The starting design was a 90-residue minibinder, modelled against a ProQ/FINO family protein from Serratia ficaria.

Target sequence: MPENLSSADVVVATPDTAKPARNKKQRRTARSWANVDKVATVFPLLWPDADARQFRPVKNGIHADVSAWIAANPQAGLSEEEWKQSVRFLVSRLEYLRTVTAGTPRVDLSGEPAGTVTASEENHARRNIAAIRARFVKKPRSPEKDPSRRDTD

Starting binder: DFYYLRRYLNRDVLRRLFTFFYYLFVMPGGRSMSSYDRRAFYALRTAYESGDPEAFVNAMRDFLNYSDSQILKLIENVDDGGDYLDFDLD

Structure prediction before any mutation:
């Protein structure tokens, strides 16, 4: 896909106008992704493509592995809270949920196979995706708006 | 007012927004979409492929029945990879 589709769509920072401060949710989400990126840096074989937001399902029981690793590597600067926050955030995201398909190998901290996603786990992930979808894609109850028609300014 | 939304709809935000809808409409394992969902998704895809953020906003308005307020909330939330799990579009 061409990177320069339209010059009119380029966001231009105005030097005389301060951009509005980001809201509390945006700052929390940015911090959550920063924690995920930190985890991927500390464990480079776990999610080697985290910068492209490509993930893979983790070993069942991986939390104990991480807790033991942190205890053994205090100089690494990864806290239990950073790990817990990053996992809690990531496992509920579409980027992760879509990887949870039956037969997909789970990976440990070294990127080695450590179990397999079951059909039950896939079904749970699919239900979670469907619940998210329902919040954003809702059909009207009464006559549907013709999608080829739009109100104009 | 769609041109005020344009300052937030750089190519990266547009890509993330379309990726979000792609993940919502296209389920792993090949579940077919209803005809209504298919029309909405293909309108969004066509608008995305045109590279015109205004077309994408119009597709959200026309095919998802989003208000301008809802579109702005969504764009702002996606701009930072927002937490849609706590987000109330309505």
């Amino acid at each position: 896909m061409p990177e320069n589709l339209s010059s009119a769509d380029v966001v231009v920072a105005t030097p005389d106008t301060a951009k509005p401060a980001r809201n509390k949710k945006q700052r929390r989400t940015a911090r959550s992704w920063a924690n995920v990126d930190k985890v991927a840096t500390v464990f480079p074989l776990l999610w080697p493509d985290a910068d492209a937001r490509q993930f893979r399902p983790v070993k069942n029981g991986i939390h104990a592995d991480v807790s033991a690793w942190i205890a053994a590597n205090p100089q690494a600067g990864l806290s239990e809270e950073e790990w817990k926050q990053s996992v809690r955030f990531l496992v509920s995201r579409l980027e992760y949920l879509r990887t949870v398909t039956a037969g997909t190998p789970r990976v440990d901290l070294s990127g080695e196979p450590a179990g397999t996603v079951t059909a039950s786990e896939e079904n749970h992930a699919r239900r979670n995706i469907a619940a998210i979808r329902a919040r954003f894609v809702k059909k009207p109850r009464s006559p549907e708006k013709d999608p080829s028609r739009r109100d104009t300014d | 007012d769609f041109y005020y939304l344009r300052r937030y709809l750089n190519r990266d935000v547009l890509r993330r927004l379309f990726t979000f809808f792609y993940y919502l409409f296209v389920m792993p394992g090949g579940r077919s979409m209803s005809s209504y969902d298919r029309r909405a998704f293909y309108a969004l895809r066509t608008a995305y492929e045109s590279g015109d953020p205004e077309a994408f906003v119009n597709a959200m308005r026309d095919f998802l029945n989003y208000s301008d307020s809802q579109i702005l909330k969504l764009i702002e939330n996606v701009d930072d990879g927002g937490d849609y799990l706590d987000f109330d579009l309505d």

The binder's second helix laid Phe20, Tyr23, Leu24, Phe25 and Met27 across a hydrophobic target patch formed by Leu94, Ile129, Ile132, Phe136 and Val137. Its C-terminal tail reached the same patch through Tyr84, Leu85, Phe87 and Leu89. Around the edge, binder Asp37, Asp80, Asp86 and Asp90 formed salt bridges with target Arg133, Arg22, Arg28 and Lys138, respectively. All structures and binding outcomes here were computed, and none was measured.

The first candidate carried p.Thr19Arg and p.Asp62Glu, at helical positions with no lasting hold on the target. The predicted effect was positive, and it became the incumbent. Neither new side chain found a steady partner, but the binder resettled, with Pro28 gaining a backbone hydrogen bond to target Arg126 and Leu74 meeting target Phe136. The benefit was presumably indirect.

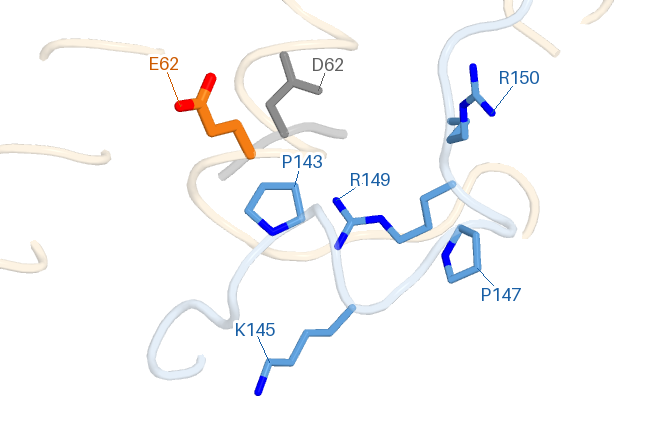
The p.Asp62Glu site, with the old side chain gray, the new one orange, and target residues including Lys145, Arg149 and Arg150 blue. Each close-up shows one of several predicted models, with close polar atoms joined by dashes; the text goes by what most predictions agree on, which may be fewer bonds.

Next came p.Asp1Thr, p.Leu64Tyr and p.Leu85Glu. Binder Asp1 had been free of the target, Leu64 had grazed target Val137, and Leu85 had rested on target Ser92 and Ile132. Predicted binding was weaker. Tyr64 lay against target Val137 and Glu85 paired with target Arg135, while the second helix rearranged its contacts. The salt bridge may not have repaid the packing lost at position 85, though the tyrosine could also have been responsible.

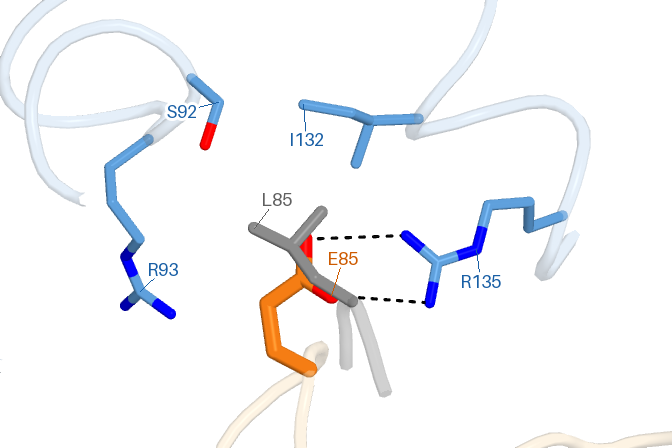
The p.Leu85Glu site beside target Ser92, Arg93, Ile132 and Arg135.

Another candidate combined p.Arg19Lys, p.Pro28Lys and p.Gly81Ser. Binder Arg19 had lacked a steady partner, Pro28 had leaned on target Arg98 and Thr101, and the Gly81 backbone had hydrogen-bonded to target Arg93. The calculation strongly disfavored it. Lys28 only brushed target Arg98, and neither Lys19 nor Ser81 engaged the target. A lysine among arginines was plausibly repelled, and replacing proline and glycine may have distorted both loops.

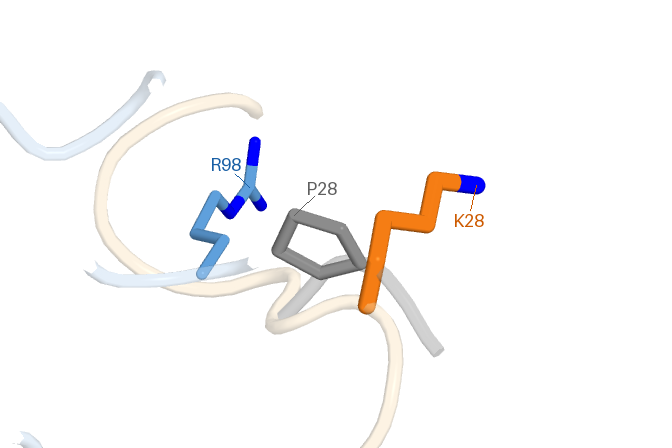
The p.Pro28Lys site and target Arg98, with the old binder overlaid on the new pose.

The mutations p.Leu24Phe and p.Leu64Thr replaced a central leucine, nestled among target Leu94, Arg133, Phe136 and Val137, and a peripheral one beside Val137. This candidate was expected to be a much weaker binder. Phe24 kept those partners and added target Ile132, while Thr64 skimmed target Lys138. The larger ring may have displaced its neighbors, since binder Met27 left target Ile129 and binder Pro28 left target Thr101, but neither mutation was tested alone.

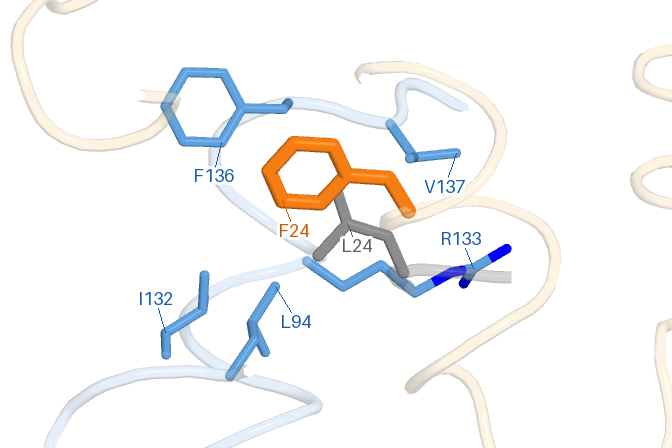
The p.Leu24Phe site among target Leu94, Ile132, Arg133, Phe136 and Val137.

With p.Glu49Trp and p.Asp80Ala, the binder gave up an unengaged glutamate and an aspartate that, in the incumbent, only brushed target Lys19. The pair was predicted to be harmless, without a gain, and was not kept. Trp49 reached target Met1 and Leu5, while Ala80 lightly met target Lys19, Pro20, Arg22 and Gln26. New packing near the target's N-terminus may have offset losses elsewhere.

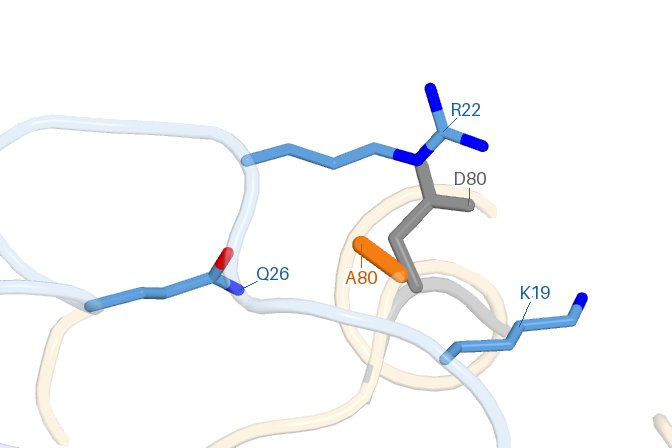
The p.Asp80Ala site near target Lys19, Arg22 and Gln26, with the old binder overlaid on the new pose.

The following candidate made p.Phe2Tyr, away from the interface, and p.Phe20Leu, where the ring had spanned target Leu94 and Phe136. Predicted binding was about the same, and the incumbent stayed. Tyr2 remained unengaged, and Leu20 retained only target Phe136. A smaller hydrophobic side chain apparently sufficed there.

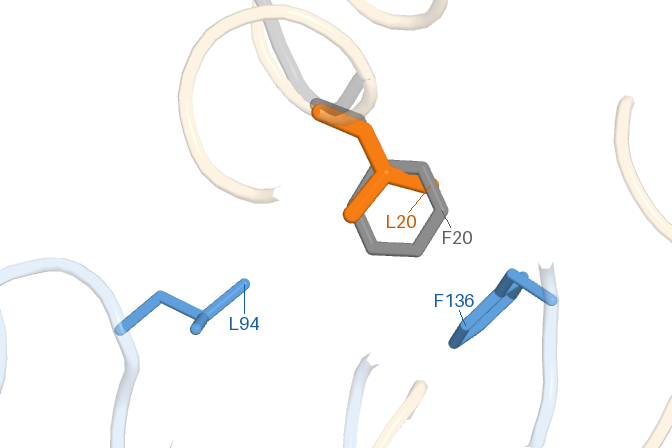
The p.Phe20Leu site with target Leu94 and Phe136.

In p.Pro28Asp with p.Glu62Phe, an acid replaced the proline beside target Arg98, Thr101 and Arg126, and a ring replaced a glutamate without steady contacts. The predicted effect was negative. Asp28 lay against target Arg98 and Ile129 but formed no salt bridge, and Phe62 grazed target Pro140. Candidates with either charge at position 28 had now lost ground, suggesting that proline's rigid, nonpolar ring suited this loop.

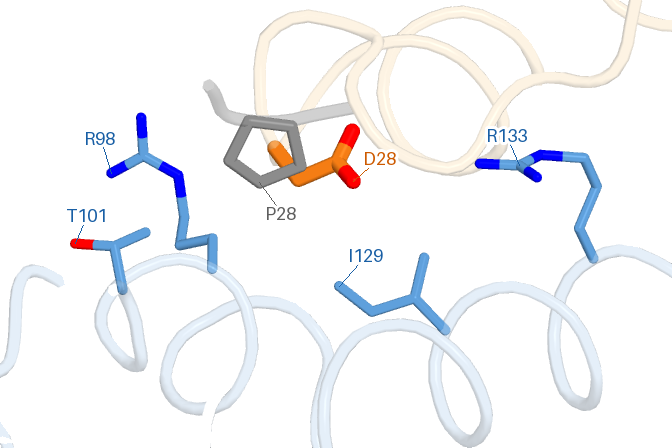
The p.Pro28Asp site with target Arg98, Thr101, Ile129 and Arg133.

The mutation p.Phe2Tyr then returned alongside p.Leu89Lys, which replaced a tail leucine resting on target Phe136. The combination was predicted to be harmful. Neither new residue held the target, and the tail loosened, with binder Asp83 leaving target Thr29 and binder Leu85 leaving target Ser92. Because Tyr2 had been tolerated earlier, the loss of hydrophobic cover at position 89 was the likelier cause.

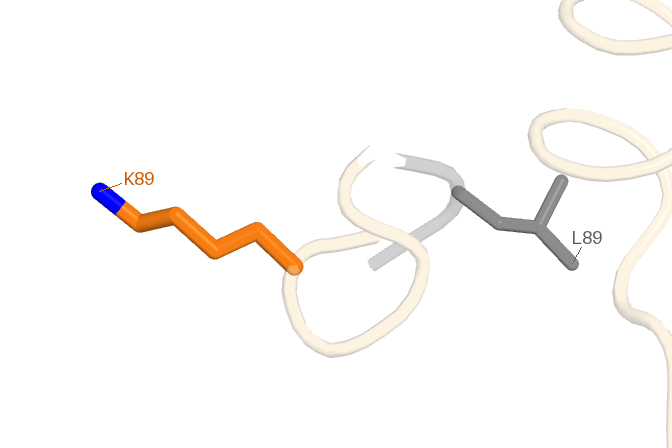
The p.Leu89Lys site, with the old binder overlaid on the new pose and no target residue near enough to draw.

A further candidate joined p.Arg31Lys, p.Asp79Phe and p.Leu89Pro, whose original residues had touched target Arg126, Lys19 and Phe136, respectively. It was disfavored by the calculation. Lys31 still sat against the like-charged target Arg126, Phe79 found no partner, and Pro89 only skimmed target Arg135 and Lys138. The tail also lost backbone hydrogen bonds to target Arg135 and Lys25, so proline may have changed its path as well as removing the leucine's packing.

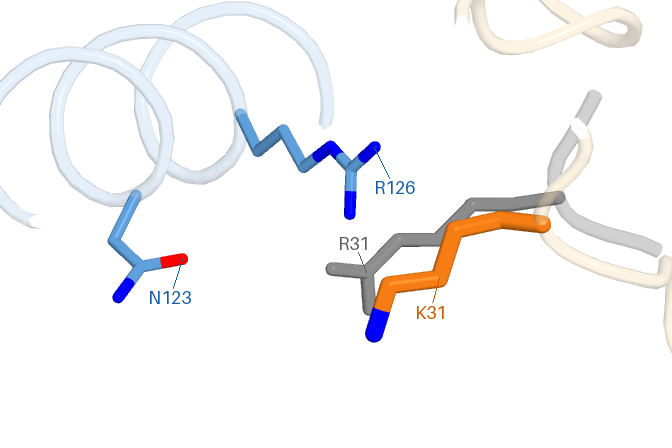
The p.Arg31Lys site beside target Asn123 and Arg126.

The pair p.Asp1Ser and p.Arg61Phe altered binder residues with no stable target contact. The predicted effect was neutral, and neither was retained. The replacements were equally unengaged, which probably explained the result. Binder Phe18 and Tyr22 picked up contact with target Val10, to no evident benefit.

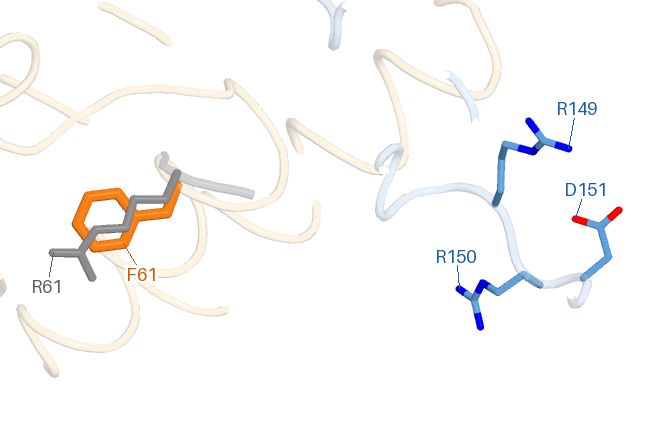
The p.Arg61Phe site with target Arg149, Arg150 and Asp151.

Next, p.Tyr3Glu changed an unengaged residue in the first helix, and p.Asp80His changed the fifth-helix aspartate that brushed target Lys19. This candidate was expected to be a stronger binder and became the incumbent. Glu3 stayed free, while His80 settled against target Lys19 and Arg22 and hydrogen-bonded to the target backbone at Pro20. Neighboring binder Asp79 gained a main-chain hydrogen bond with target Lys19. The closer fit pointed to histidine, although a contribution from Glu3 could not be excluded.

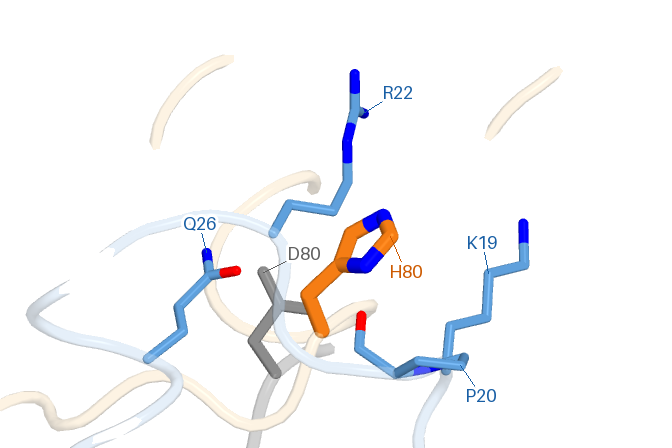
The p.Asp80His site with target Lys19, Pro20, Arg22 and Gln26.

On that background came p.Tyr23Asn and p.Asp79Ala. The tyrosine had stretched across target Leu94, Glu95 and Arg98, and the aspartate had held target Lys19 through both charge and backbone. Predicted binding was weaker. Asn23 added a hydrogen bond to target Arg98 but no longer reached Glu95, and Ala79 made only glancing contact with target Ala18 and Lys19. Losing either the aromatic surface or the salt bridge could have accounted for the decline.

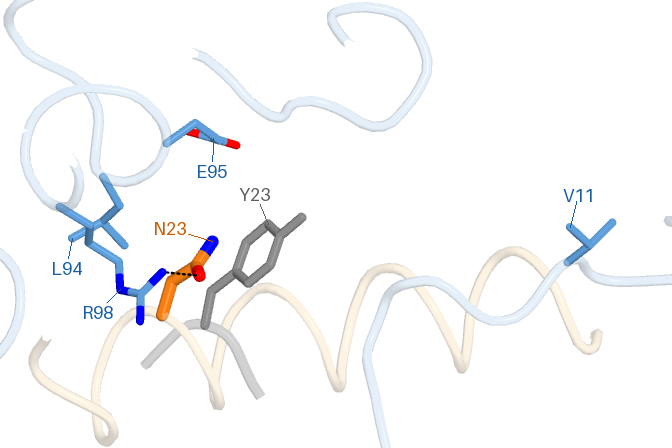
The p.Tyr23Asn site with target Val11, Leu94, Glu95 and Arg98.

Another candidate brought together p.Phe20Ile, p.Asp83Glu and p.Leu89Asp. Binder Phe20 had covered target Leu94 and Phe136, binder Asp83 had touched target Thr29 and paired with Arg93, and binder Leu89 had also covered Phe136. The predicted effect was strongly negative. The binder could not be placed reliably, so no new contacts could explain the result. Disturbing the packing around target Phe136 from both helix and tail was one possible cause.

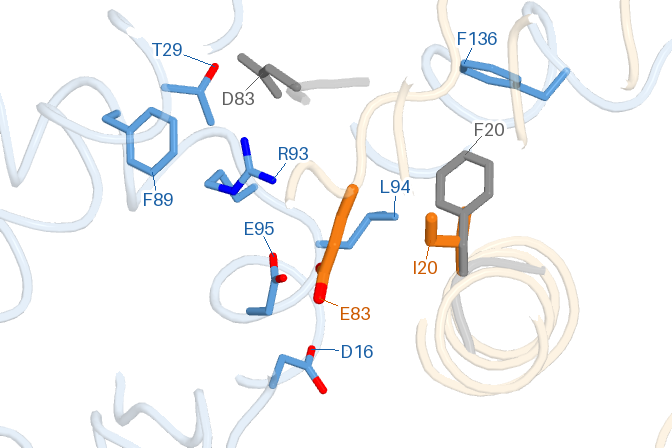
The p.Asp83Glu and p.Phe20Ile sites, overlaid on the earlier design's pose, with target residues including Thr29, Arg93, Leu94 and Phe136.

The mutations p.His80Asp and p.Leu85Asp placed acids where histidine had met target Lys19, Pro20 and Arg22, and leucine had met target Ser92 and Ile132. They were predicted to be harmful. Asp80 moved to target Trp33, close to the like-charged target Asp16, while binder Asp85 kept only the backbone hydrogen bond to target Arg135. Repulsion and lost packing may both have contributed.

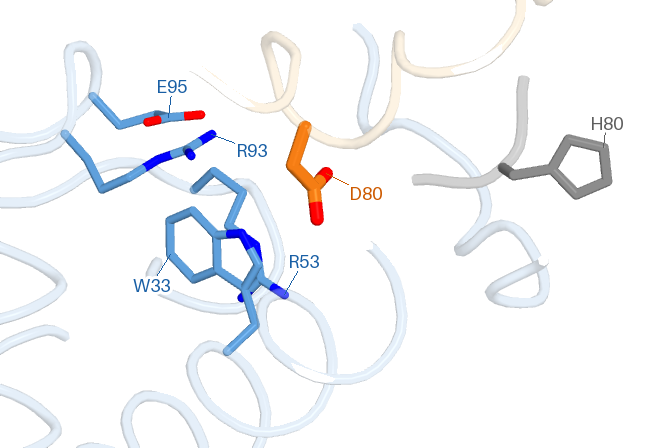
The p.His80Asp site with target Trp33, Arg53, Arg93 and Glu95, the old binder overlaid on the new pose.

The mutation p.Tyr23Asn was then combined with p.Gly81Asp and p.Tyr84Phe. Binder Tyr23 had spanned target Leu94, Glu95 and Arg98, and the glycine had grazed target Ala18 and Thr29. Binder Tyr84 had nestled among target Arg93, Leu94, Ile132 and Phe136, hydrogen-bonding to Glu95 and the Leu94 backbone. Predicted binding was far weaker. Asn23 held only target Arg98, Asp81 brushed target Arg93, and Phe84 scarcely met target Arg93 and Phe136. The Tyr84 hydroxyl may have seated its ring, though the accompanying mutations clouded that reading.

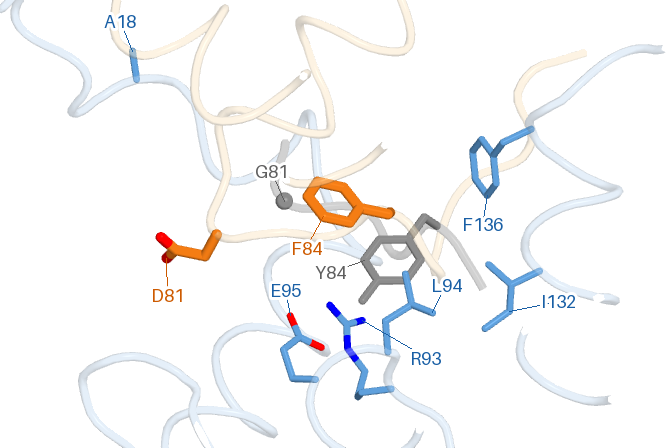
The p.Tyr84Phe and p.Gly81Asp sites with target residues including Arg93, Leu94, Glu95 and Phe136.

The next candidate carried p.Asn65Gly, p.Asn77Glu and p.Leu85Gln. Binder Asn65 had been unengaged, Asn77 had skimmed target Gln26, and Leu85 had rested on target Ser92 and Ile132. The calculation favored it, making it the incumbent. Gly65 grazed target Lys138, and Glu77 formed a salt bridge with target Arg22. Gln85 kept contact with target Ile132 and Arg135, added Arg93, and hydrogen-bonded to the target backbone at Ser92 and Leu94. Unlike the acids tried there, glutamine can donate hydrogen bonds to backbone carbonyls, which may have helped alongside the new salt bridge.

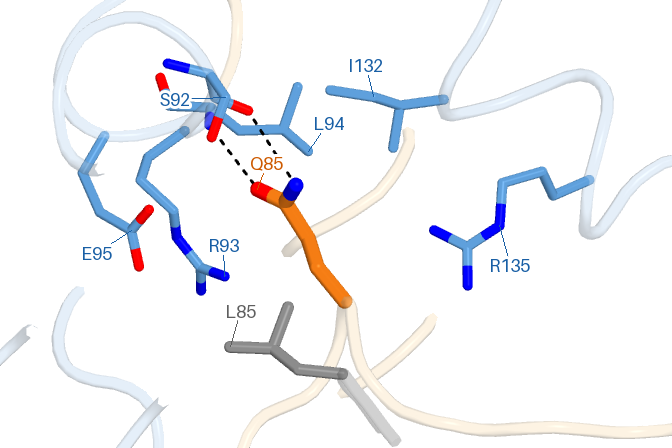
The p.Leu85Gln site with target residues including Ser92, Leu94, Ile132 and Arg135, the old binder overlaid on the new pose.

The pair p.His80Gln and p.Leu89Gln replaced residues lying against target Arg22 and Phe136, respectively. This candidate was expected to be a much weaker binder. Gln80 still met target Arg22, but Gln89 found no steady partner, and the second helix moved, giving up the hydrogen bonds from binder Tyr23 to target Glu95 and from binder Phe25 to target Arg133. Loss of the leucine was again the likelier cause, though it was not isolated.

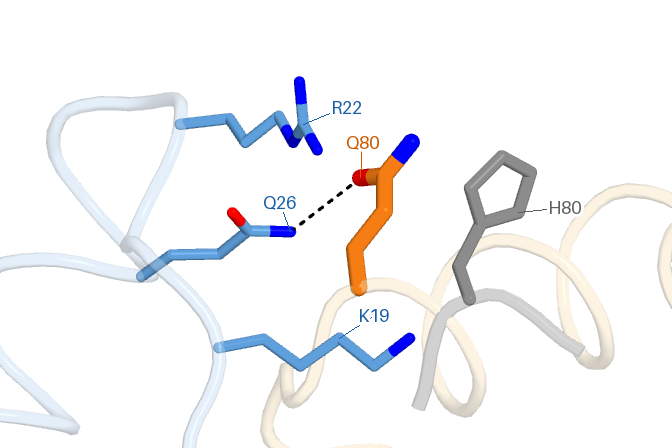
The p.His80Gln site with target Lys19, Arg22 and Gln26.

The best design overall therefore carried p.Tyr3Glu, p.Thr19Arg, p.Asp62Glu, p.Asn65Gly, p.Asn77Glu, p.Asp80His and p.Leu85Gln. It was expected to be a far stronger binder than the starting design, and its interface was modelled with confidence.

Final binder: DFEYLRRYLNRDVLRRLFRFFYYLFVMPGGRSMSSYDRRAFYALRTAYESGDPEAFVNAMREFLGYSDSQILKLIEEVDHGGDYQDFDLD

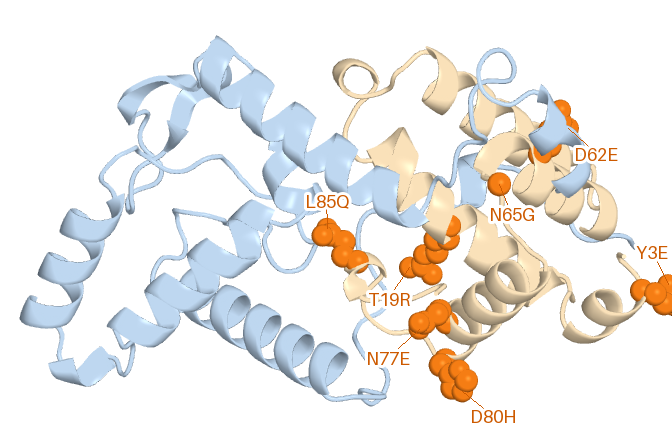
The whole final complex, with the target pale blue, the binder pale orange, and side chains that differ from the start as orange spheres.

Taken together, the predictions favored hydrophobic cover over target Leu94, Ile129, Phe136 and Val137, supplied by binder Phe20, Tyr23, Leu24, Phe25, Met27 and Pro28, with Tyr66, Phe87 and Leu89 closing around the target's phenylalanine. Leucine was tolerated at binder position 20. At the rim, they favored a neutral hydrogen-bond donor at 85, histidine at 80, and acids at 37, 77, 83 and 90, facing target Arg133, Arg22, Arg93 and Lys138, respectively.

Because mutations always came in groups, preferences at single positions remained inferences. The most consistent was to keep binder Leu89, since every candidate that replaced it was disfavored. The predictions also argued against a charge at 28, an acid at 85, asparagine at 23 and, more tentatively, a larger ring at 24 or removal of the hydroxyl at 84. On this basic surface they favored acids that met a partner at the edge while leaving the hydrophobic center covered.